Side chains at the interface of a minibinder and a CYTH domain protein

The starting design was a helical minibinder of 63 residues, set against a CYTH domain-containing protein from Thermoprotei.

Target sequence: MEPIELEAKFRCNNIDALREKLQHLKAIYLDKVLMVDVYFQHPCRDFRATDEALRVRYLKSQEKREALVEMTYKGPRGEGWVKTRVELGVVVDNFDSLLTILKKLGFHEVARIKKDREFYLFNGVEVSLDKVEDLGSFVELEDKGAGEEGIKKVAETLGLKELVPETYLELYLRKQRSVIE

Starting binder sequence: MTDEEKAQAIYDFMRDLNGELLTEEQYRELIALAESIEDPALRKANIAAIEHVYEMSHKRHPQ

Computed backbone of the complex, before any changes:
């Protein structure tokens, strides 16, 4: 069975206040990371039309010295404000080589998104506090065993109201189009 | 230990790690304690939490 992600995204106006709330609720702190996400377009398929994505992520944890590189395929999103989508990921040991391989195979880079992310585990939901360069601050809730209802309950407990149905890639491309125009 | 005391002990251990790695030995001890929880829903939730913390530890140790 292919792995399926259940997640929701919200805009967050005050990351510090939400961090304090998570700490008060005794959420489990997991990690704080810097991420550089490079998104590719397929040479012969229009990923926008199919709602697919290919991402190469460089990830540097504050809690460990070594960087991690991941390549992730994301399938089309399901309906609803808690999104489902197939995600397939592999760890790769060389960021620059992978980018070069994809480019030589005809893929081309369509976005680079830099963000700082803090991870918490709370009531079976991974809570990510994101500061995304040029896009602002967000909270993502990803299911880790609580199901769709668990995500909804955590969103309510944290007071999250401003749902963002777009992916970071969609937000980036919208802003990129606005800047060019 | 009651189910609630077991769940609290598991939670406290993982919280006190504060981003430190969960070793394989610690993982096995936590899973054994969680498996002894009688309430099926509480047992499942604790196992899932331990699995996630352990997975995060291993992602920080690339091959």
């Amino acid at each position: 069975m292919e792995p399926i992600e259940l997640e929701a995204k919200f805009r967050c106006n005050n990351i510090d206040a939400l961090r304090e709330k998570l700490q008060h609720l005794k959420a489990i702190y997991l990690d704080k990371v810097l991420m550089v996400d490079v998104y590719f377009q397929h040479p012969c398929r229009d990923f926008r039309a199919t709602d697919e994505a290919l991402r190469v992520r460089y990830l540097k944890s504050q809690e460990k010295r070594e960087a991690l590189v991941e390549m992730t395929y994301k399938g089309p999103r399901g309906e609803g404000w808690v999104k489902t989508r197939v995600e397939l990921g592999v760890v790769v040991d060389n960021f620059d080589s992978l980018l070069t391989i994809l480019k030589k195979l005809g893929f081309h880079e369509v976005a680079r998104i830099k963000k700082d992310r803090e991870f918490y585990l709370f009531n079976g939901v991974e809570v990510s506090l994101d500061k995304v360069e040029d896009l602002g601050s967000f909270v993502e809730l990803e299911d880790k065993g609580a199901g769709e209802e668990g995500i909804k309950k955590v969103a309510e407990t944290l007071g999250l109201k401003e749902l963002v149905p777009e992916t970071y890639l969609e937000l980036y491309l919208r802003k990129q189009r606005s800047v060019i125009e | 230990m009651t189910d609630e005391e077991k769940a609290q002990a598991i939670y406290d251990f993982m919280r006190d790690l504060n981003g430190e790695l969960l070793t394989e030995e610690q993982y096995r001890e936590l899973i054994a304690l969680a498996e002894s929880i009688e309430d099926p829903a509480l047992r499942k939730a604790n196992i899932a939490a331990i699995e996630h913390v352990y997975e995060m530890s291993h992602k920080r140790h690339p091959q």

Every structure and outcome here was computed, and none was measured in an experiment.

Two binder helices met a target surface made largely of strands. From helix 1, Y11 and M14 rested on target I28, and Y11 also hydrogen-bonded to the backbone of target K26. From helix 3, H52 lay against target L121 and K144 and hydrogen-bonded to E126, M56 covered target L30 and F119, and R60 reached target K64 in a loop.

Trial 1. N18V had lower predicted affinity than the starting design. In a binder loop, N18 had only grazed target Y29, yet with valine the binder could not be placed with confidence. Asparagine tolerates backbone shapes that valine resists, so the loop itself may have suffered.

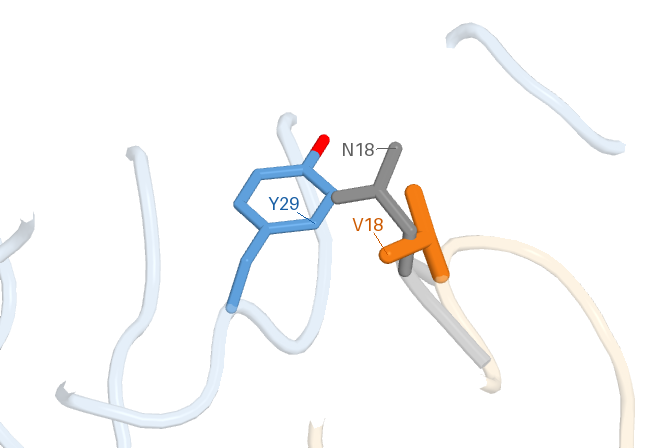
N18V near target Y29, with the old side chain in gray, the new one in orange and target residues in blue. Only one of the repeated predictions is pictured each time, with dashes for its possible hydrogen bonds; the discussion ignores those that don't recur across predictions.

Trial 2. According to the prediction, R60M made the binder better at holding the target. Arginine had leaned on target K64, whereas methionine settled against target L59, K60, S61 and L68. An uncharged side chain probably suited this mix of leucines and lysines better. The binder also shifted: its G19 backbone hydrogen-bonded to target K64 and the Y29 backbone, and its K59 formed a salt bridge with target E70. R60M was carried forward.

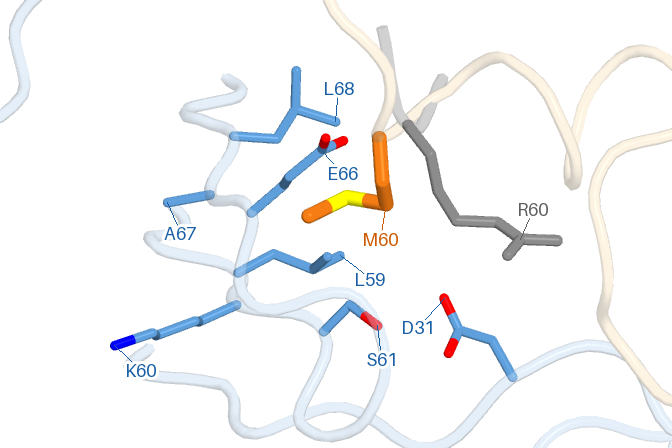
R60M among target L59, K60, S61 and L68.

Trial 3. Y11L with N18M probably impaired binding severely relative to the best design so far. Binder Y11 had touched target K26 and I28 and bonded to the K26 backbone, while N18 had brushed target Y29. The variant had no reliable placement, and the damage could not be assigned to either substitution alone.

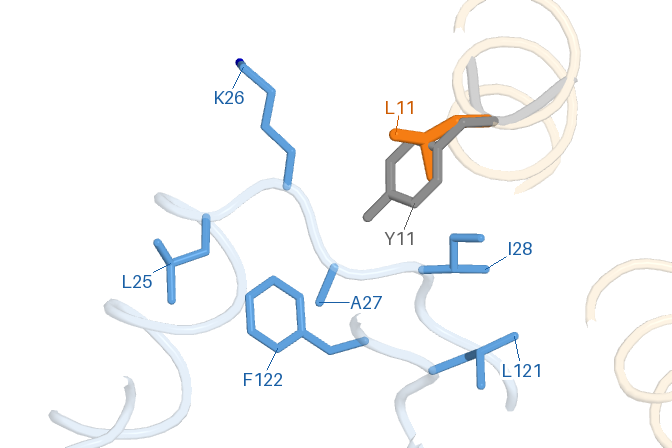
Y11L, overlaid on the earlier pose, near target K26, I28 and L121.

Trial 4. After R15V and A41D, the modelled interface was about as stable as before. On helix 1, R15 had rested against target K26, and valine only skimmed K26 and I28. Position 41 on helix 3 made no lasting target contact in either form. Neither substitution was kept from this trial.

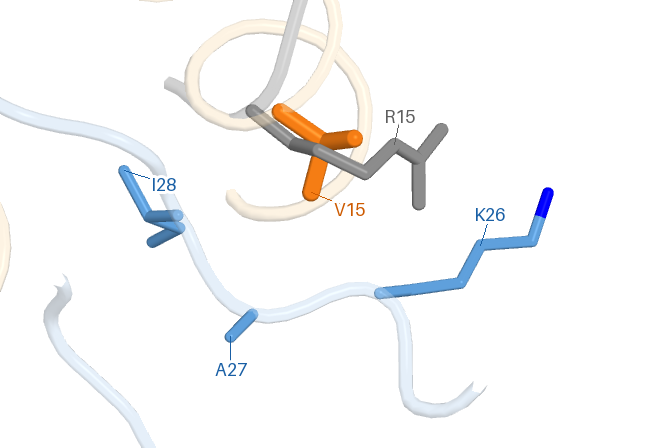
R15V beside target K26, A27 and I28.

Trial 5. A49V gave far lower predicted affinity than the best design so far. This helix 3 alanine had lightly touched target L121, and valine left the binder's position uncertain. A branched side chain may fit poorly here, and valine also favors helices less than alanine does.

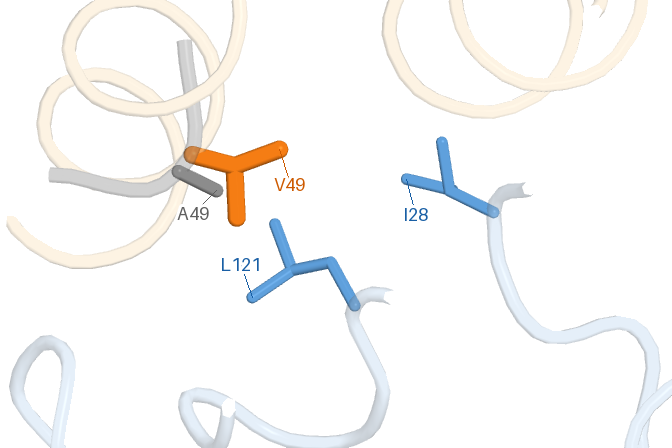
A49V beside target I28 and L121.

Trial 6. The prediction was that V53A left the binder much worse at holding the target. On helix 3, V53 had made only glancing contact with target I28, L30 and L121, but alanine yielded no dependable pose. The valine may have filled space among those hydrophobic side chains that alanine could not.

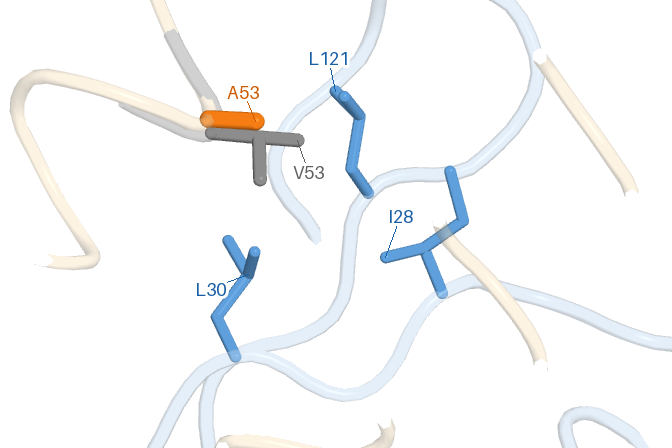
V53A, overlaid on the earlier pose, with target I28, L30 and L121.

Trial 7. Y11N was expected to improve binding. In this variant, asparagine only brushed target K26 and I28, giving up tyrosine's closer packing and its hydrogen bond to the K26 backbone. However, binder V53 now sat against target I28, suggesting that removing the ring let helix 3 settle closer. Y11N joined R60M in the best design so far.

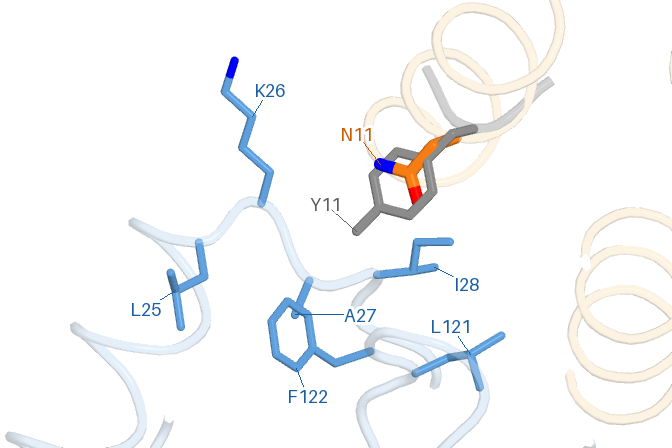
Y11N near target K26, I28 and L121.

Trial 8. With N18W, the computed interface was far less stable. Asparagine's faint contact with target Y29 gave way to a complex with no trustworthy arrangement. As valine had also fared poorly, this loop position may depend on asparagine's polarity or backbone preferences.

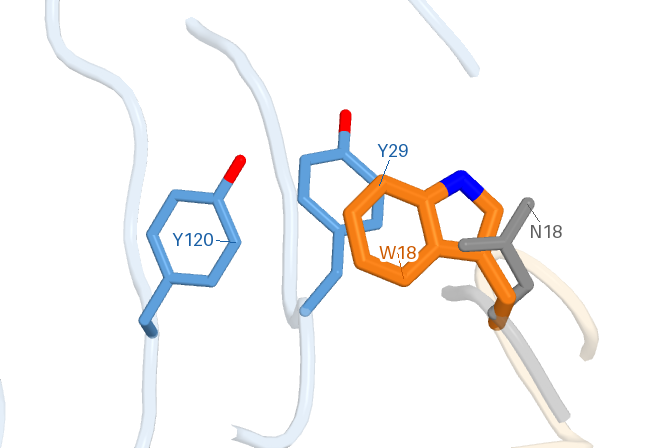
N18W, overlaid on the earlier pose, near target Y29 and Y120.

Trial 9. The variant with G19M and K59F fell far below the best design so far in predicted affinity. In the binder loop, G19 had bonded backbone to backbone with target Y29, while K59 on helix 3 had lain on target L68 and paired with E70. No convincing pose emerged. Losing glycine's flexibility, lysine's charge or both could explain it.

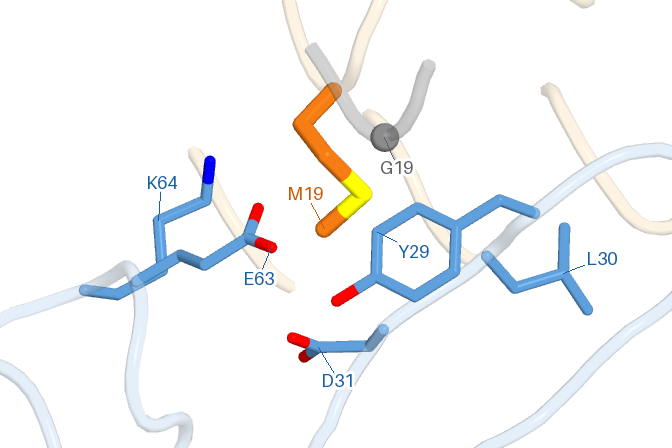
G19M near target Y29, L30 and K64.

Trial 10. R15V alone made the binder much better at holding the target, according to the prediction. Arginine had put a positive charge close to target K26. Valine nestled against K26 and I28, plausibly trading repulsion for hydrophobic contact. Binder N11 also gained packing on target I28, although M60 lost touch with target K64 and A67. R15V was kept. Its neutral showing in trial 4 came with both Y11 and A41D present, and either could have masked the benefit.

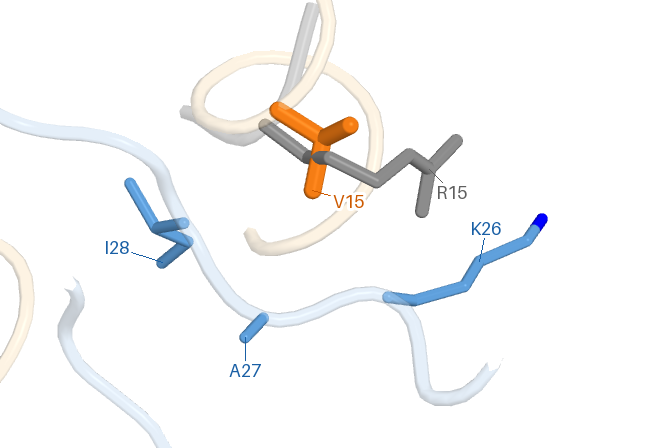
R15V with target K26, A27 and I28.

Trial 11. K59N with H61K was predicted to impair binding. Binder N59 merely grazed target K64, losing lysine's contact with L68 and salt bridge to E70. In the binder's tail, H61 had touched target K64, but K61 found no steady partner. The binder shifted, bringing L21 and the M56 backbone to target K64, while G19 lost its bond to that residue and V53 left target L30. The missing salt bridge is a plausible cause, though neither substitution was tested alone.

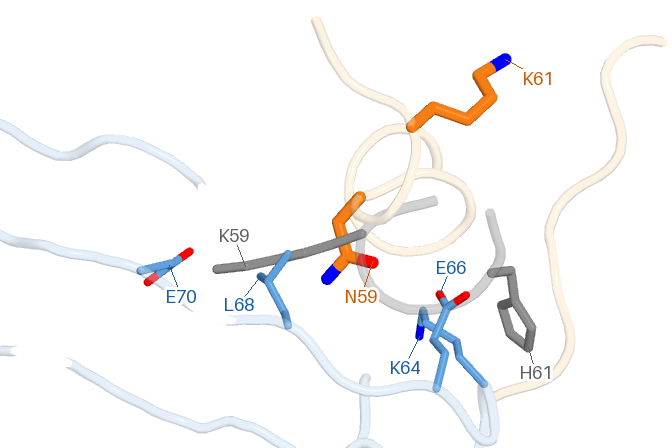
K59N and H61K near target K64, E66, L68 and E70.

Trial 12. After Q8E and M56F, the modelled interface was more stable. Position 8 on helix 1 had no consistent target contact before or after. Binder F56 retained methionine's contacts with target L30 and F119 and added D31, while M60 slipped away from target K60 and E66. The ring may cover this strand surface more fully, but a contribution from Q8E cannot be excluded. Both were carried forward.

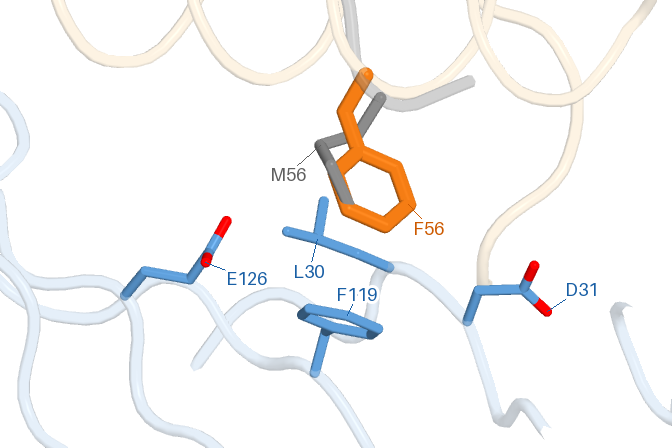
M56F beside target L30, D31, F119 and E126.

Trial 13. H52Y was similar in predicted affinity to the best design so far. Tyrosine preserved histidine's contacts with target L121 and K144 and its hydrogen bond to E126, and also reached L30. Either polar ring seemed able to do the job, and H52 stayed.

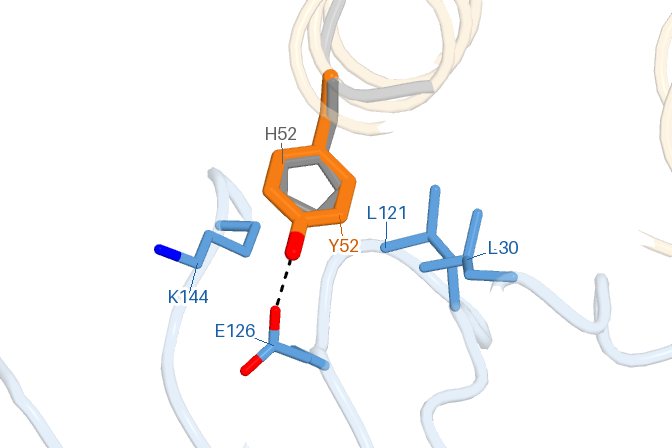
H52Y among target L30, L121, E126 and K144.

Trial 14. In the prediction, G19L with M60K made the binder much worse at holding the target. Leucine touched target Y29, L30 and E63 but lacked glycine's hydrogen bonds. The new lysine only skimmed target L68, where methionine had rested on target L59 and S61. The binder moved, pairing E8 with target K26 and bonding its F56 backbone to target K64, but N11 left target I28 and K59 left target L68 and E70. The new contacts apparently did not repay the losses, and either substitution could be responsible.

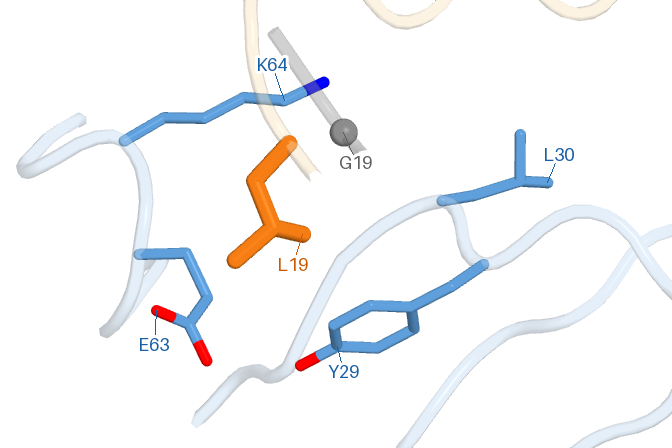
G19L near target Y29, L30, E63 and K64.

Trial 15. A49Y was expected to weaken binding. Where alanine had just brushed target L121, tyrosine lay against target I28, L121, N123 and G124 and hydrogen-bonded to the backbones of the last two. These added contacts do not explain the decline, although together with A49V the result suggests that a small residue fits best.

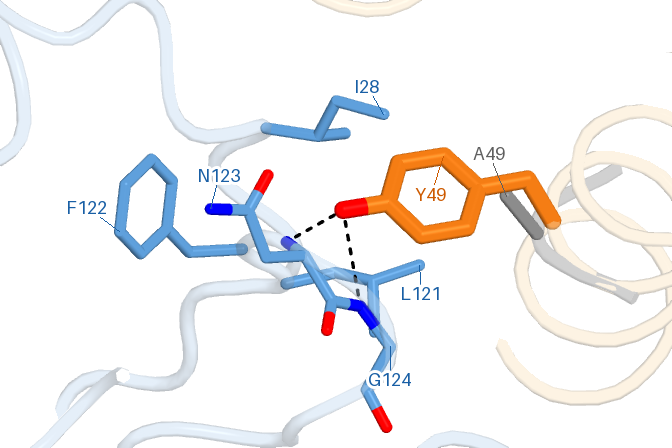
A49Y among target I28, L121, N123 and G124.

The best design overall came from trial 12 and carried Q8E, Y11N, R15V, M56F and R60M. Its interface was confidently modelled, and its predicted binding was far better than that of the start.

Final binder sequence: MTDEEKAEAINDFMVDLNGELLTEEQYRELIALAESIEDPALRKANIAAIEHVYEFSHKMHPQ

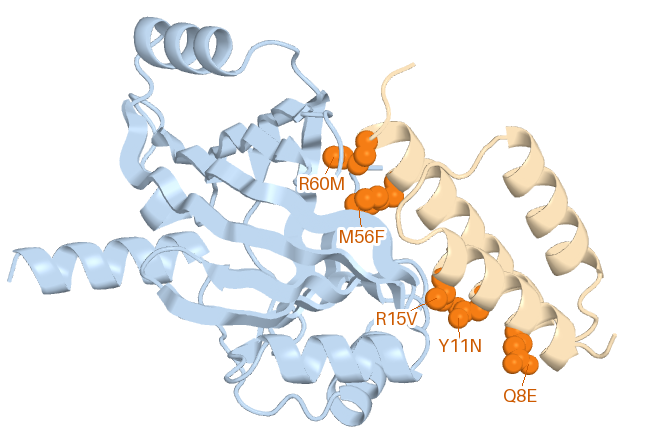
The whole final complex, with the target in pale blue, the binder in pale orange and side chains that differ from the start as orange spheres.

Against this target, the predictions favor modest, uncharged side chains around target I28, supplied by binder N11, M14, V15 and V53. Nearby, target K26 suits polar or acidic partners: in the final model, binder N11 bonded to its backbone and D12 formed a salt bridge with it. Along helix 3, they favor a hydrogen-bonding ring at 52 for target E126, a large hydrophobic residue at 56 over target L30 and F119, and methionine at 60 against target L59 and S61. Binder K59, paired with target E70, and G19, bonded to the target Y29 backbone, also look worth preserving, although each was only changed alongside another residue. The predictions argue against arginine at binder positions 15 and 60 near target lysines, hydrophobic replacements for N18, enlarging A49 and shrinking V53.